# Binder edits against a sigma factor 70 region 4 protein

The site posed a problem of mixed chemistry: leucine, methionine and tryptophan side chains lay among acidic and basic ones on a largely helical surface. Covering such a patch means burying its hydrocarbon without stranding the neighboring charges. The target was an RNA polymerase sigma factor 70 region 4 type 2 domain-containing protein, possibly a single domain of it, and the binder was a 72-residue helical minibinder. All structures and binding outcomes described here came from prediction, and none was measured.

Target sequence: MKRKSTAKAILSNLHVLRERRYVGDLGASDTLIDFERALALAKLTKRQSEAIRLHYYDGYKQAKVAEIMKIAQQNVGALLERATDEIDEVYEMWAWLDGELTPADFVDEIETEENLCA

Starting binder: QSEEERRRNQKLLRIVIPKSEEVDRIEASGDRSPRARRRVARLRAEMREIMEGNPEVWRLLMAYRREVAAAQ

Structure prediction before any mutation:
């Protein structure tokens, strides 16, 4: 069974979430607020933050990220995996403390709606 | 990690553990009264504040809880 990453789900749908927030979707707004807080608490290294920015925000494939950062592609994968693991730990802590649905559950609903509209 | 950071995390862990265990006891008791719910909410808020400020304490708490479970 494949384990779901909250950070990867949100990052992979970042532009959809931003668009839905812009048009007044309160769930998307709450998801992004929580994600921004989780990102702050994760205290990513400069290199982790750069890899996240290039791959998820700017849309470069990992090979291109490796080229830009002048490192091996497998090191980009490791940076991204460690970064998303750090963010996921914040969500795991919150889930334990609250016992509530995580923002990942909400993002899954957005992904489903987008797929249906395609 | 400095020795000062390690000592601080240990102090915070000693504060968080009994709060975590009290939540466990209330939930296991089945007490769903408004008083019990407010107590759990207060304990969780206190733990959240500590662990958001000191993420290593969360990792230590989980390790402690696994250790306790294994000893039973």
């Amino acid at each position: 069974m494949k384990r779901k990453s909250t950070a990867k789900a949100i990052l992979s749908n970042l532009h959809v979430l931003r668009e839905r927030r812009y048009v007044g979707d309160l769930g998307a707004s709450d998801t992004l607020i929580d994600f921004e807080r989780a990102l702050a608490l994760a205290k990513l290294t400069k290199r982790q933050s750069e890899a996240i920015r290039l791959h998820y925000y700017d849309g470069y494939k990992q090979a291109k990220v490796a080229e830009i950062m002048k490192i091996a592609q497998q090191n980009v994968g490791a940076l991204l995996e460690r970064a998303t693991d750090e963010i996921d730990e914040v969500y795991e802590m919150w889930a334990w403390l609250d016992g509530e649905l995580t923002p990942a559950d909400f993002v899954d609903e957005i992904e489903t709606e987008e797929n249906l509209c395609a | 990690q400095s020795e000062e950071e390690r000592r601080r995390n240990q102090k915070l862990l000693r504060i968080v553990i009994p709060k975590s265990e009290e939540v466990d006891r209330i939930e296991a008791s089945g007490d769903r009264s408004p008083r019990a719910r407010r107590r759990v909410a207060r304990l969780r808020a206190e733990m959240r504040e500590i662990m958001e400020g000191n993420p290593e304490v969360w990792r230590l708490l989980m390790a402690y809880r696994r250790e306790v479970a294994a000893a039973q």

The starting binder faced the target with helices 2 and 3. Helix 2 lay against target L97 and formed salt bridges to target R37 and D98, while helix 3 gathered around target W96 and paired with target E86 and E89. Each mutant was compared with the parent sequence, meaning the best design up to that point. All edits refer to binder positions.

## Mutant 1: S20L, E52K and L61F

The combination of S20L, E52K and L61F was strongly disfavored by the calculation, and no reliable complex emerged. In the parent sequence, binder S20 in helix 1 had grazed target W96, and L61 in helix 3 had rested against it. Binder E52 in helix 2 had formed a salt bridge with target R37, hydrogen-bonded to W94 and touched L41. A lysine there would face a like charge, but the two enlarged side chains could also have crowded W96, so the cause was not isolated.

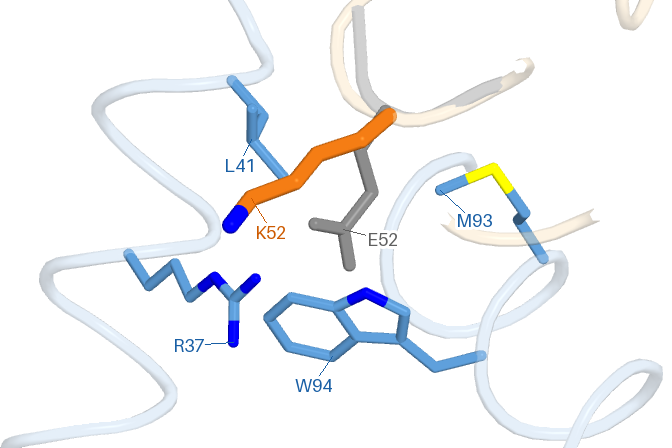
E52K laid onto the earlier pose near target R37, L41, M93 and W94, with the old side chain gray, the new one orange and target residues blue. Each close-up shows one of several predicted models, with close polar atoms joined by dashes; the text follows the consensus of the predictions, so the two can differ.

## Mutant 2: M47L

M47L, in helix 2, made the modelled interaction weaker. The methionine had spanned target W96 and L97, whereas leucine reached only W96. Binder R44 also lost its hydrogen bond to the target L97 backbone. New contacts from binder M51 to target W96 and from binder W58 to the target E89 backbone evidently did not compensate. The shorter, branched side chain probably fitted this spot less well than flexible methionine.

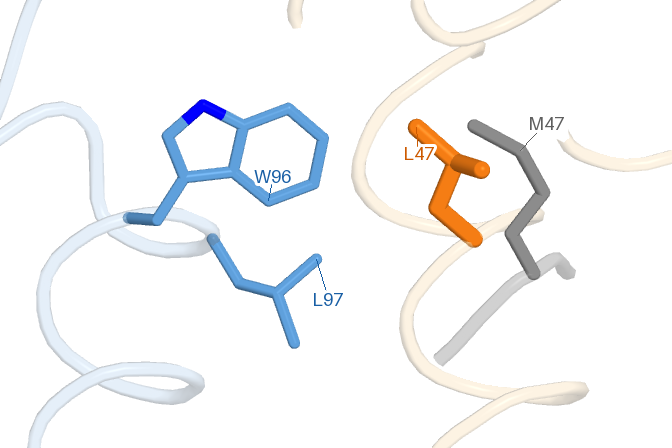
M47L beside target W96 and L97.

## Mutant 3: R44Y, R48K and R59Y

With R44Y, R48K and R59Y together, the modelled interaction became much weaker, and the binder could not be placed with confidence. In helix 2, binder R44 had hydrogen-bonded to the target L97 backbone, and R48 had lain against L97 while pairing with D98. In helix 3, binder R59 had paired with target E86 and E89. Tyrosine cannot form salt bridges, and lysine offers fewer hydrogen-bonding options than arginine. Lost polar pairing was therefore a plausible cause, though no single edit could be blamed.

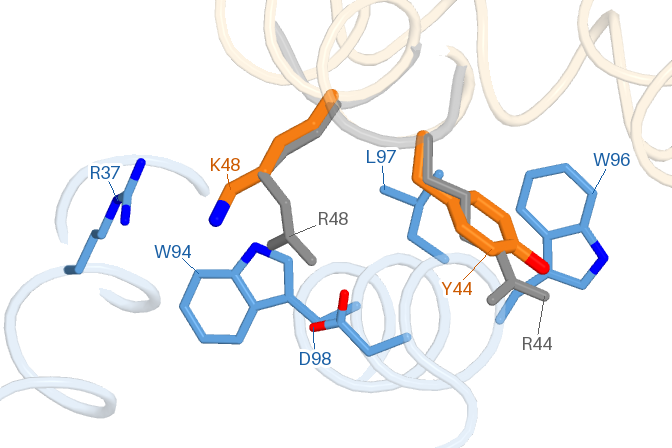
R44Y and R48K laid onto the earlier pose near target W94, W96, L97 and D98.

## Mutant 4: R65Q

The calculation favored R65Q, in helix 3, and this mutant became the parent sequence. Arginine had lain against target W96, which glutamine only brushed. The binder shifted on the target, bringing binder M51 onto W96 while binder M47 lost touch with target L97. Since the edited residue made less contact than before, the local contacts did not explain the gain.

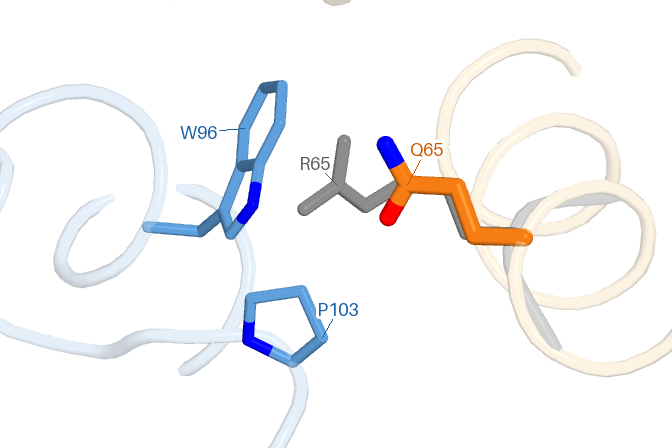
R65Q near target W96 and P103, with the old binder laid onto the new pose.

## Mutant 5: P55M

P55M, in helix 3, made the modelled interaction stronger and was carried forward. Proline had only skimmed target L41. Methionine reached target E89, V90 and M93, and binder M51 also gained contact with M93. The long nonpolar side chain probably covered a hydrophobic patch that the compact proline ring had left open.

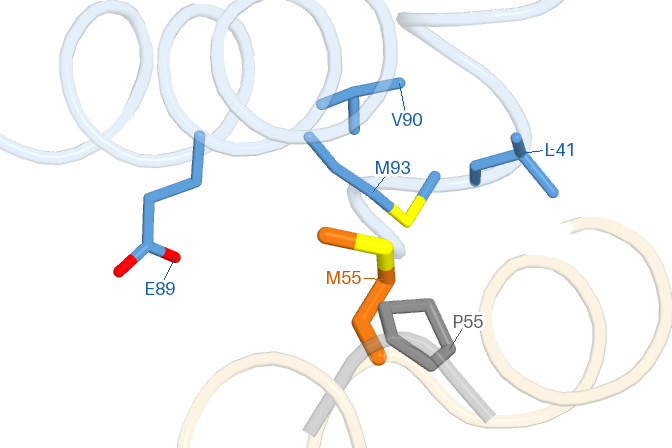
P55M among target L41, E89, V90 and M93.

## Mutant 6: R44N, M51F and Q65R

R44N, M51F and Q65R were jointly favored by the calculation, and all three entered the parent sequence. Binder N44 kept the hydrogen bond to the target L97 backbone and added nonpolar contact with that residue. Binder F51, in helix 2, lay against target M93 and L97 but gave up the W96 contact that methionine had made. The restored R65 settled back against target W96. A phenyl ring is a reasonable partner for methionine and leucine, but this comparison could not apportion the gain.

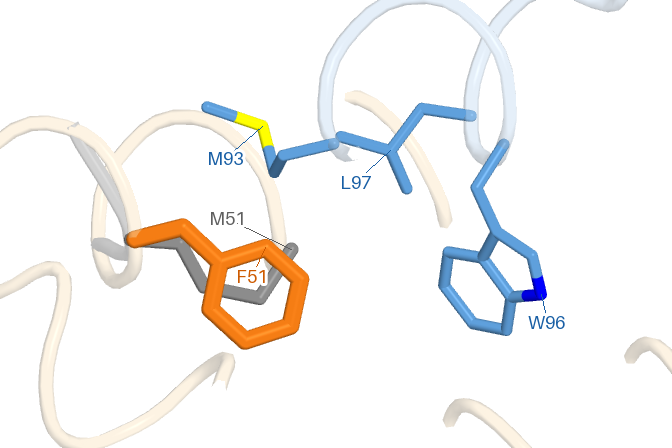
M51F beside target M93, W96 and L97.

## Mutant 7: E52F

After E52F, the modelled interaction was much weaker. Phenylalanine kept the contact with target L41 but lost both the salt bridge to R37 and the hydrogen bond to W94, and the binder moved. The ring has neither a charge nor a good hydrogen-bond acceptor, and its nonpolar surface was apparently a poor substitute for them.

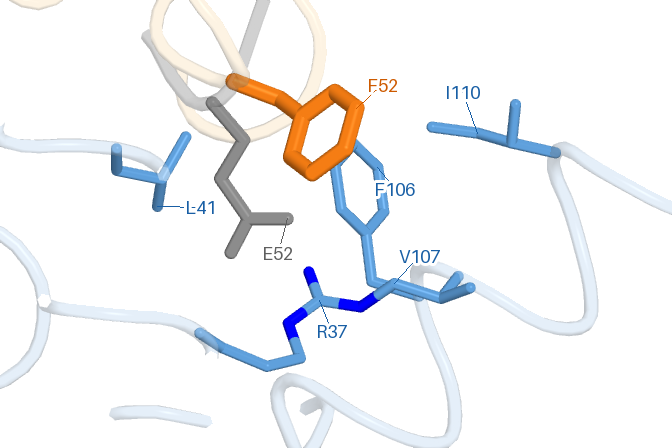
E52F near target R37, L41, F106, V107 and I110, with the old binder laid onto the new pose.

## Mutant 8: K11E, R32T and W58Y

K11E, R32T and W58Y left the modelled interaction about the same and were not retained. Binder positions 11, in helix 1, and 32, in a loop, had no lasting target contact before or after. In helix 3, binder W58 had covered target E89, E92 and M93, while tyrosine touched only M93. Binder F51 gained contact with target W96. The smaller aromatic ring seemed adequate in this combination.

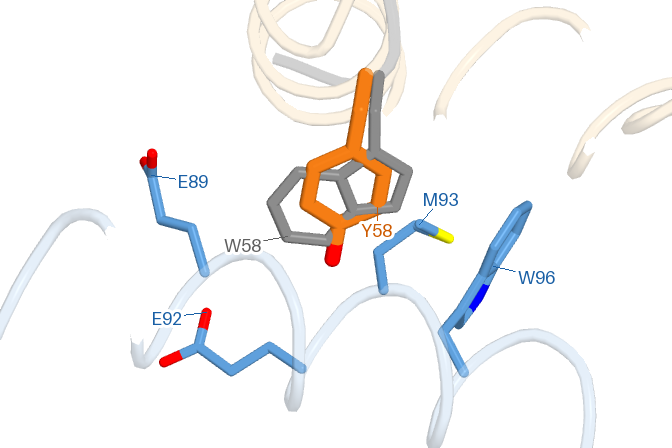
W58Y beside target E89, E92, M93 and W96.

## Mutant 9: W58Q

The calculation strongly disfavored W58Q. Like tyrosine, glutamine kept target M93 and lost E89 and E92, but this time the binder shifted. Binder R48 came to touch target W94, and binder F51 reached target W96. Because tyrosine and glutamine had the same contact partner, those contacts alone did not account for the difference. A broad aromatic face may have covered M93 and steadied the binder in a way that a small polar amide could not.

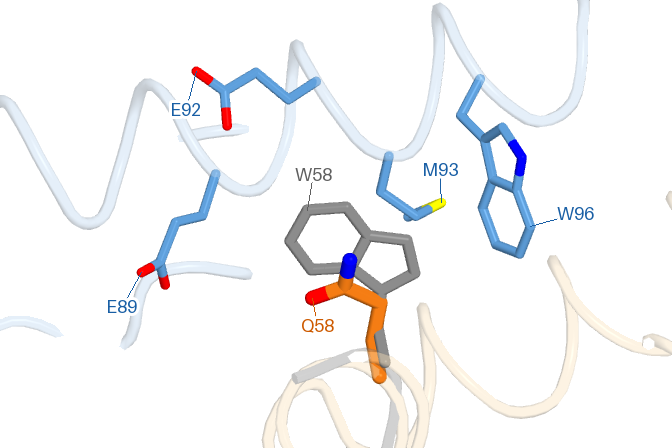
W58Q beside target E89, E92, M93 and W96.

## Mutant 10: N44R

Restoring arginine with N44R made no appreciable difference to the modelled interaction, so asparagine stayed. Both residues touched target L97 and hydrogen-bonded to its backbone. A backbone carbonyl can accept a hydrogen bond from either an amide or a guanidinium group, which may explain the indifference to charge.

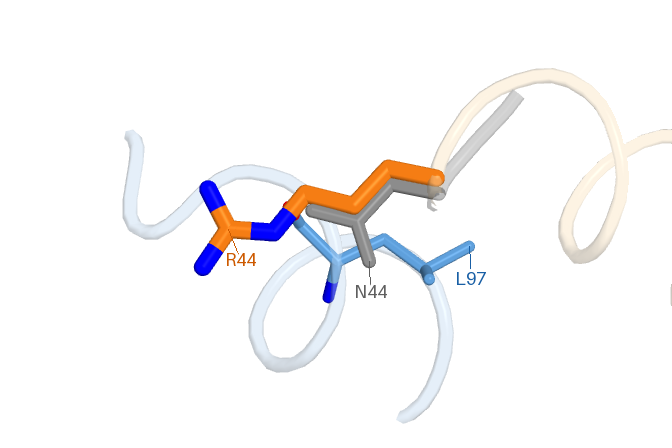
N44R beside target L97.

## Mutant 11: F51K

F51K was strongly disfavored by the calculation, which gave no dependable binding arrangement. The phenylalanine had sat against target M93 and L97. Lysine would bring a charge to these nonpolar side chains, and the cost of stripping water from it probably outweighed any contact its hydrocarbon stem could make.

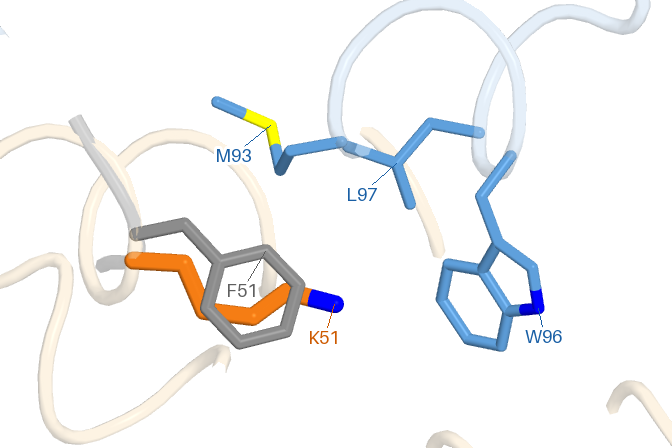
F51K laid onto the earlier pose near target M93, W96 and L97.

## Mutant 12: Y64H

The calculation was essentially indifferent to Y64H, and the edit was not kept. Although binder position 64 lay in helix 3 next to R65, neither tyrosine nor histidine made persistent contact with the target there.

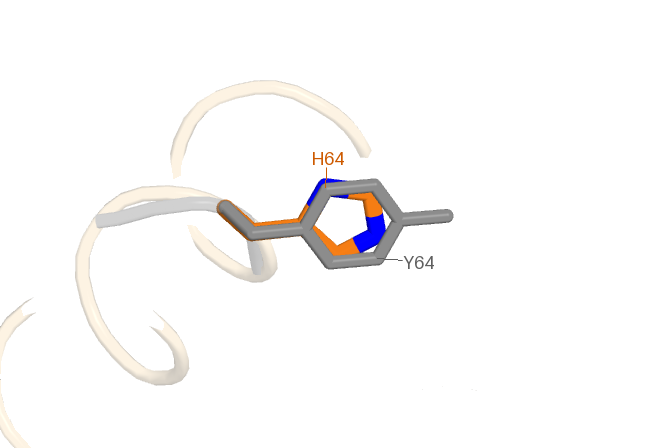
Y64H, with no target residue close enough to be drawn.

## Mutant 13: R65Q

In the current parent sequence, R65Q left the modelled interaction about unchanged, and arginine was retained. As before, glutamine only grazed target W96, where arginine had made fuller contact. The benefit seen in mutant 4 thus appeared to depend on the surrounding sequence. Two of the edits in mutant 6 had now been reversed singly with little effect, although the third, M51F, had not been tested alone.

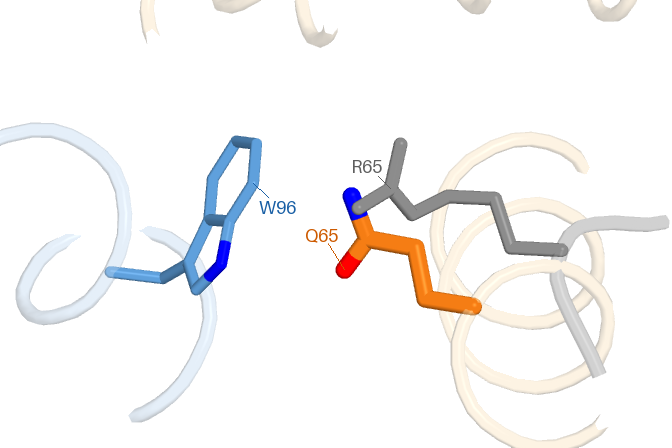
R65Q beside target W96.

## Mutant 14: K11E, N44R and W58Y

Combining K11E, N44R and W58Y neither strengthened nor weakened the modelled interaction appreciably, and the parent sequence stood. Binder E11 made no lasting target contact, and R44 preserved the hydrogen bond and nonpolar contact with target L97. Binder Y58 again kept only target M93, while binder F51 again picked up target W96. Edits tolerated earlier remained tolerated together.

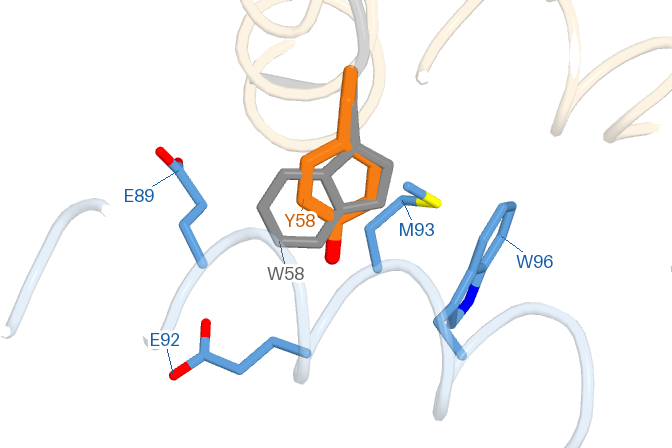
W58Y beside target E89, E92, M93 and W96.

## Mutant 15: F51L, W58F and L61V

The modelled interaction got weaker with F51L, W58F and L61V. Binder L51 kept target M93 but lost L97, F58 traded target E89 for W96 while keeping E92 and M93, and V61 nearly lost hold of W96. The binder shifted, and its R59 came close to the like-charged target R82. All three edits shrank hydrophobic side chains, which may have loosened the fit, but their individual effects were unresolved.

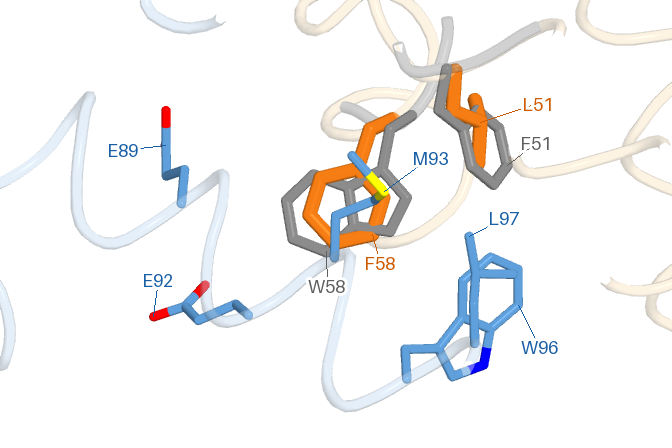
W58F and F51L near target E89, E92, M93, W96 and L97.

## Mutant 16: E52Q

E52Q was disfavored by the calculation. Glutamine preserved the hydrogen bond to target W94 and the contact with L41, but the salt bridge to R37 disappeared and the binder moved. Because the two side chains are nearly the same shape, the result pointed to the negative charge itself. The surviving hydrogen bond may explain why the penalty was smaller than with phenylalanine.

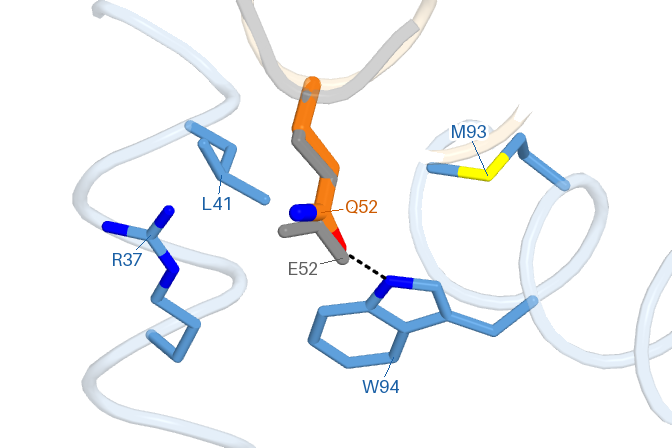
E52Q among target R37, L41, M93 and W94.

## Mutant 17: F51I

F51I made the modelled interaction much weaker. Isoleucine touched target M93 but no longer reached L97, and binder R59 approached target R82, a repulsive pairing. Hydrophobicity alone was evidently insufficient. Isoleucine is shorter than phenylalanine and branches next to the backbone, so it probably could not fill the same space.

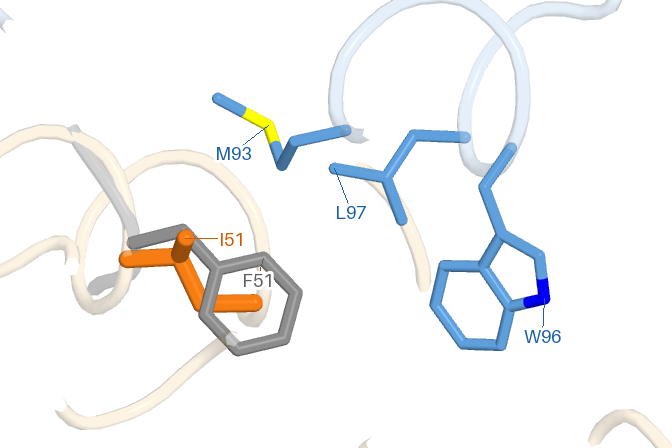
F51I near target M93, W96 and L97.

## Mutant 18: F51V

The calculation strongly disfavored F51V. Valine also kept target M93 and lost L97, and a new contact between binder E52 and target M93 did not make up the loss. Methionine and phenylalanine had both bridged M93 and L97, whereas leucine, isoleucine and valine had not, suggesting that reach mattered at binder position 51.

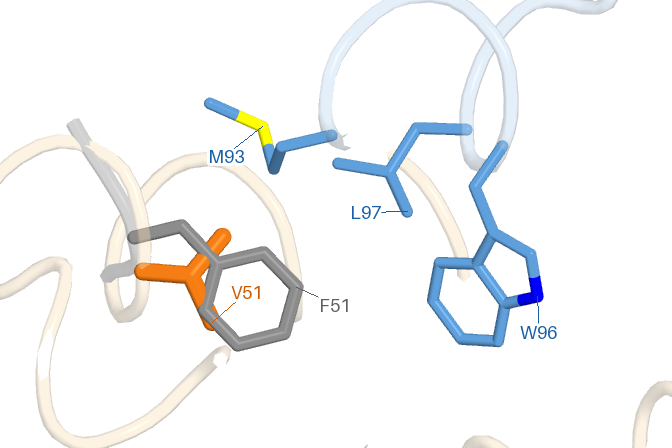
F51V near target M93, W96 and L97.

## Mutant 19: R65W

With R65W, the modelled interaction remained about as strong as before, and the edit was not adopted. The binder shifted, and the new tryptophan lay against target P103 instead of W96. Aromatic rings often pair well with proline, so one contact may simply have replaced another.

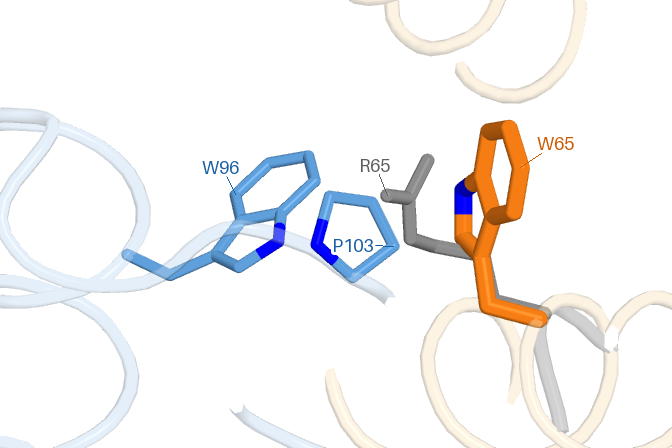
R65W near target W96 and P103, with the old binder laid onto the new pose.

## The resulting design

Mutant 6 was the best design overall. It differed from the start by R44N, M51F and P55M, with position 65 back at arginine. Its interface was predicted with confidence, and its modelled interaction was much stronger than that of the starting binder.

Final binder: QSEEERRRNQKLLRIVIPKSEEVDRIEASGDRSPRARRRVARLNAEMREIFEGNMEVWRLLMAYRREVAAAQ

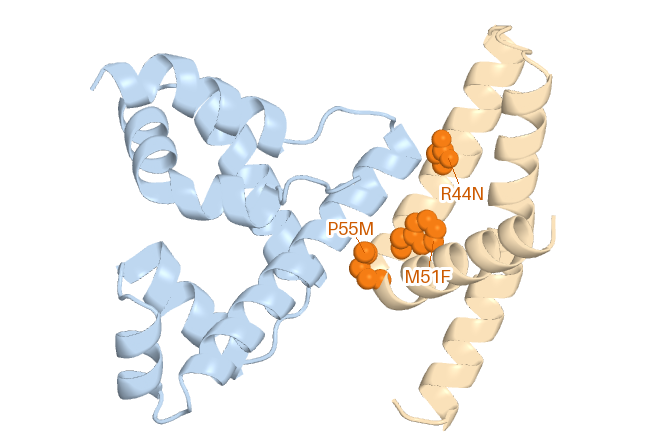
The whole final complex, with the target pale blue, the binder pale orange and side chains that differ from the start shown as orange spheres.

## What the predictions favored at this site

The predictions favored broad nonpolar coverage of target M93, W96 and L97. Binder position 51 did best with a hydrophobic side chain long enough to bridge M93 and L97, as phenylalanine did. Methionine was preferred to proline at binder position 55, against target E89, V90 and M93, and to leucine at position 47, against W96 and L97. Position 58 appeared to need an aromatic ring, with tryptophan and tyrosine performing similarly. Binder L61 and M62 also covered W96, though neither was tested alone.

Among polar contacts, the clearest preference was for glutamate at binder position 52, pairing with target R37 and W94. Position 44 accepted either asparagine or arginine as a hydrogen-bond donor to the target L97 backbone. Binder R48 and R59 formed salt bridges with target D98 and E89, but their separate contributions were not established. Position 65 was permissive in the final background, and edits at positions 11, 32 and 64 were tolerated.

The changes to avoid, according to the calculations, were removing the negative charge at binder position 52, placing lysine or a short branched side chain at 51, and replacing the ring at 58 with a small polar group such as that of glutamine.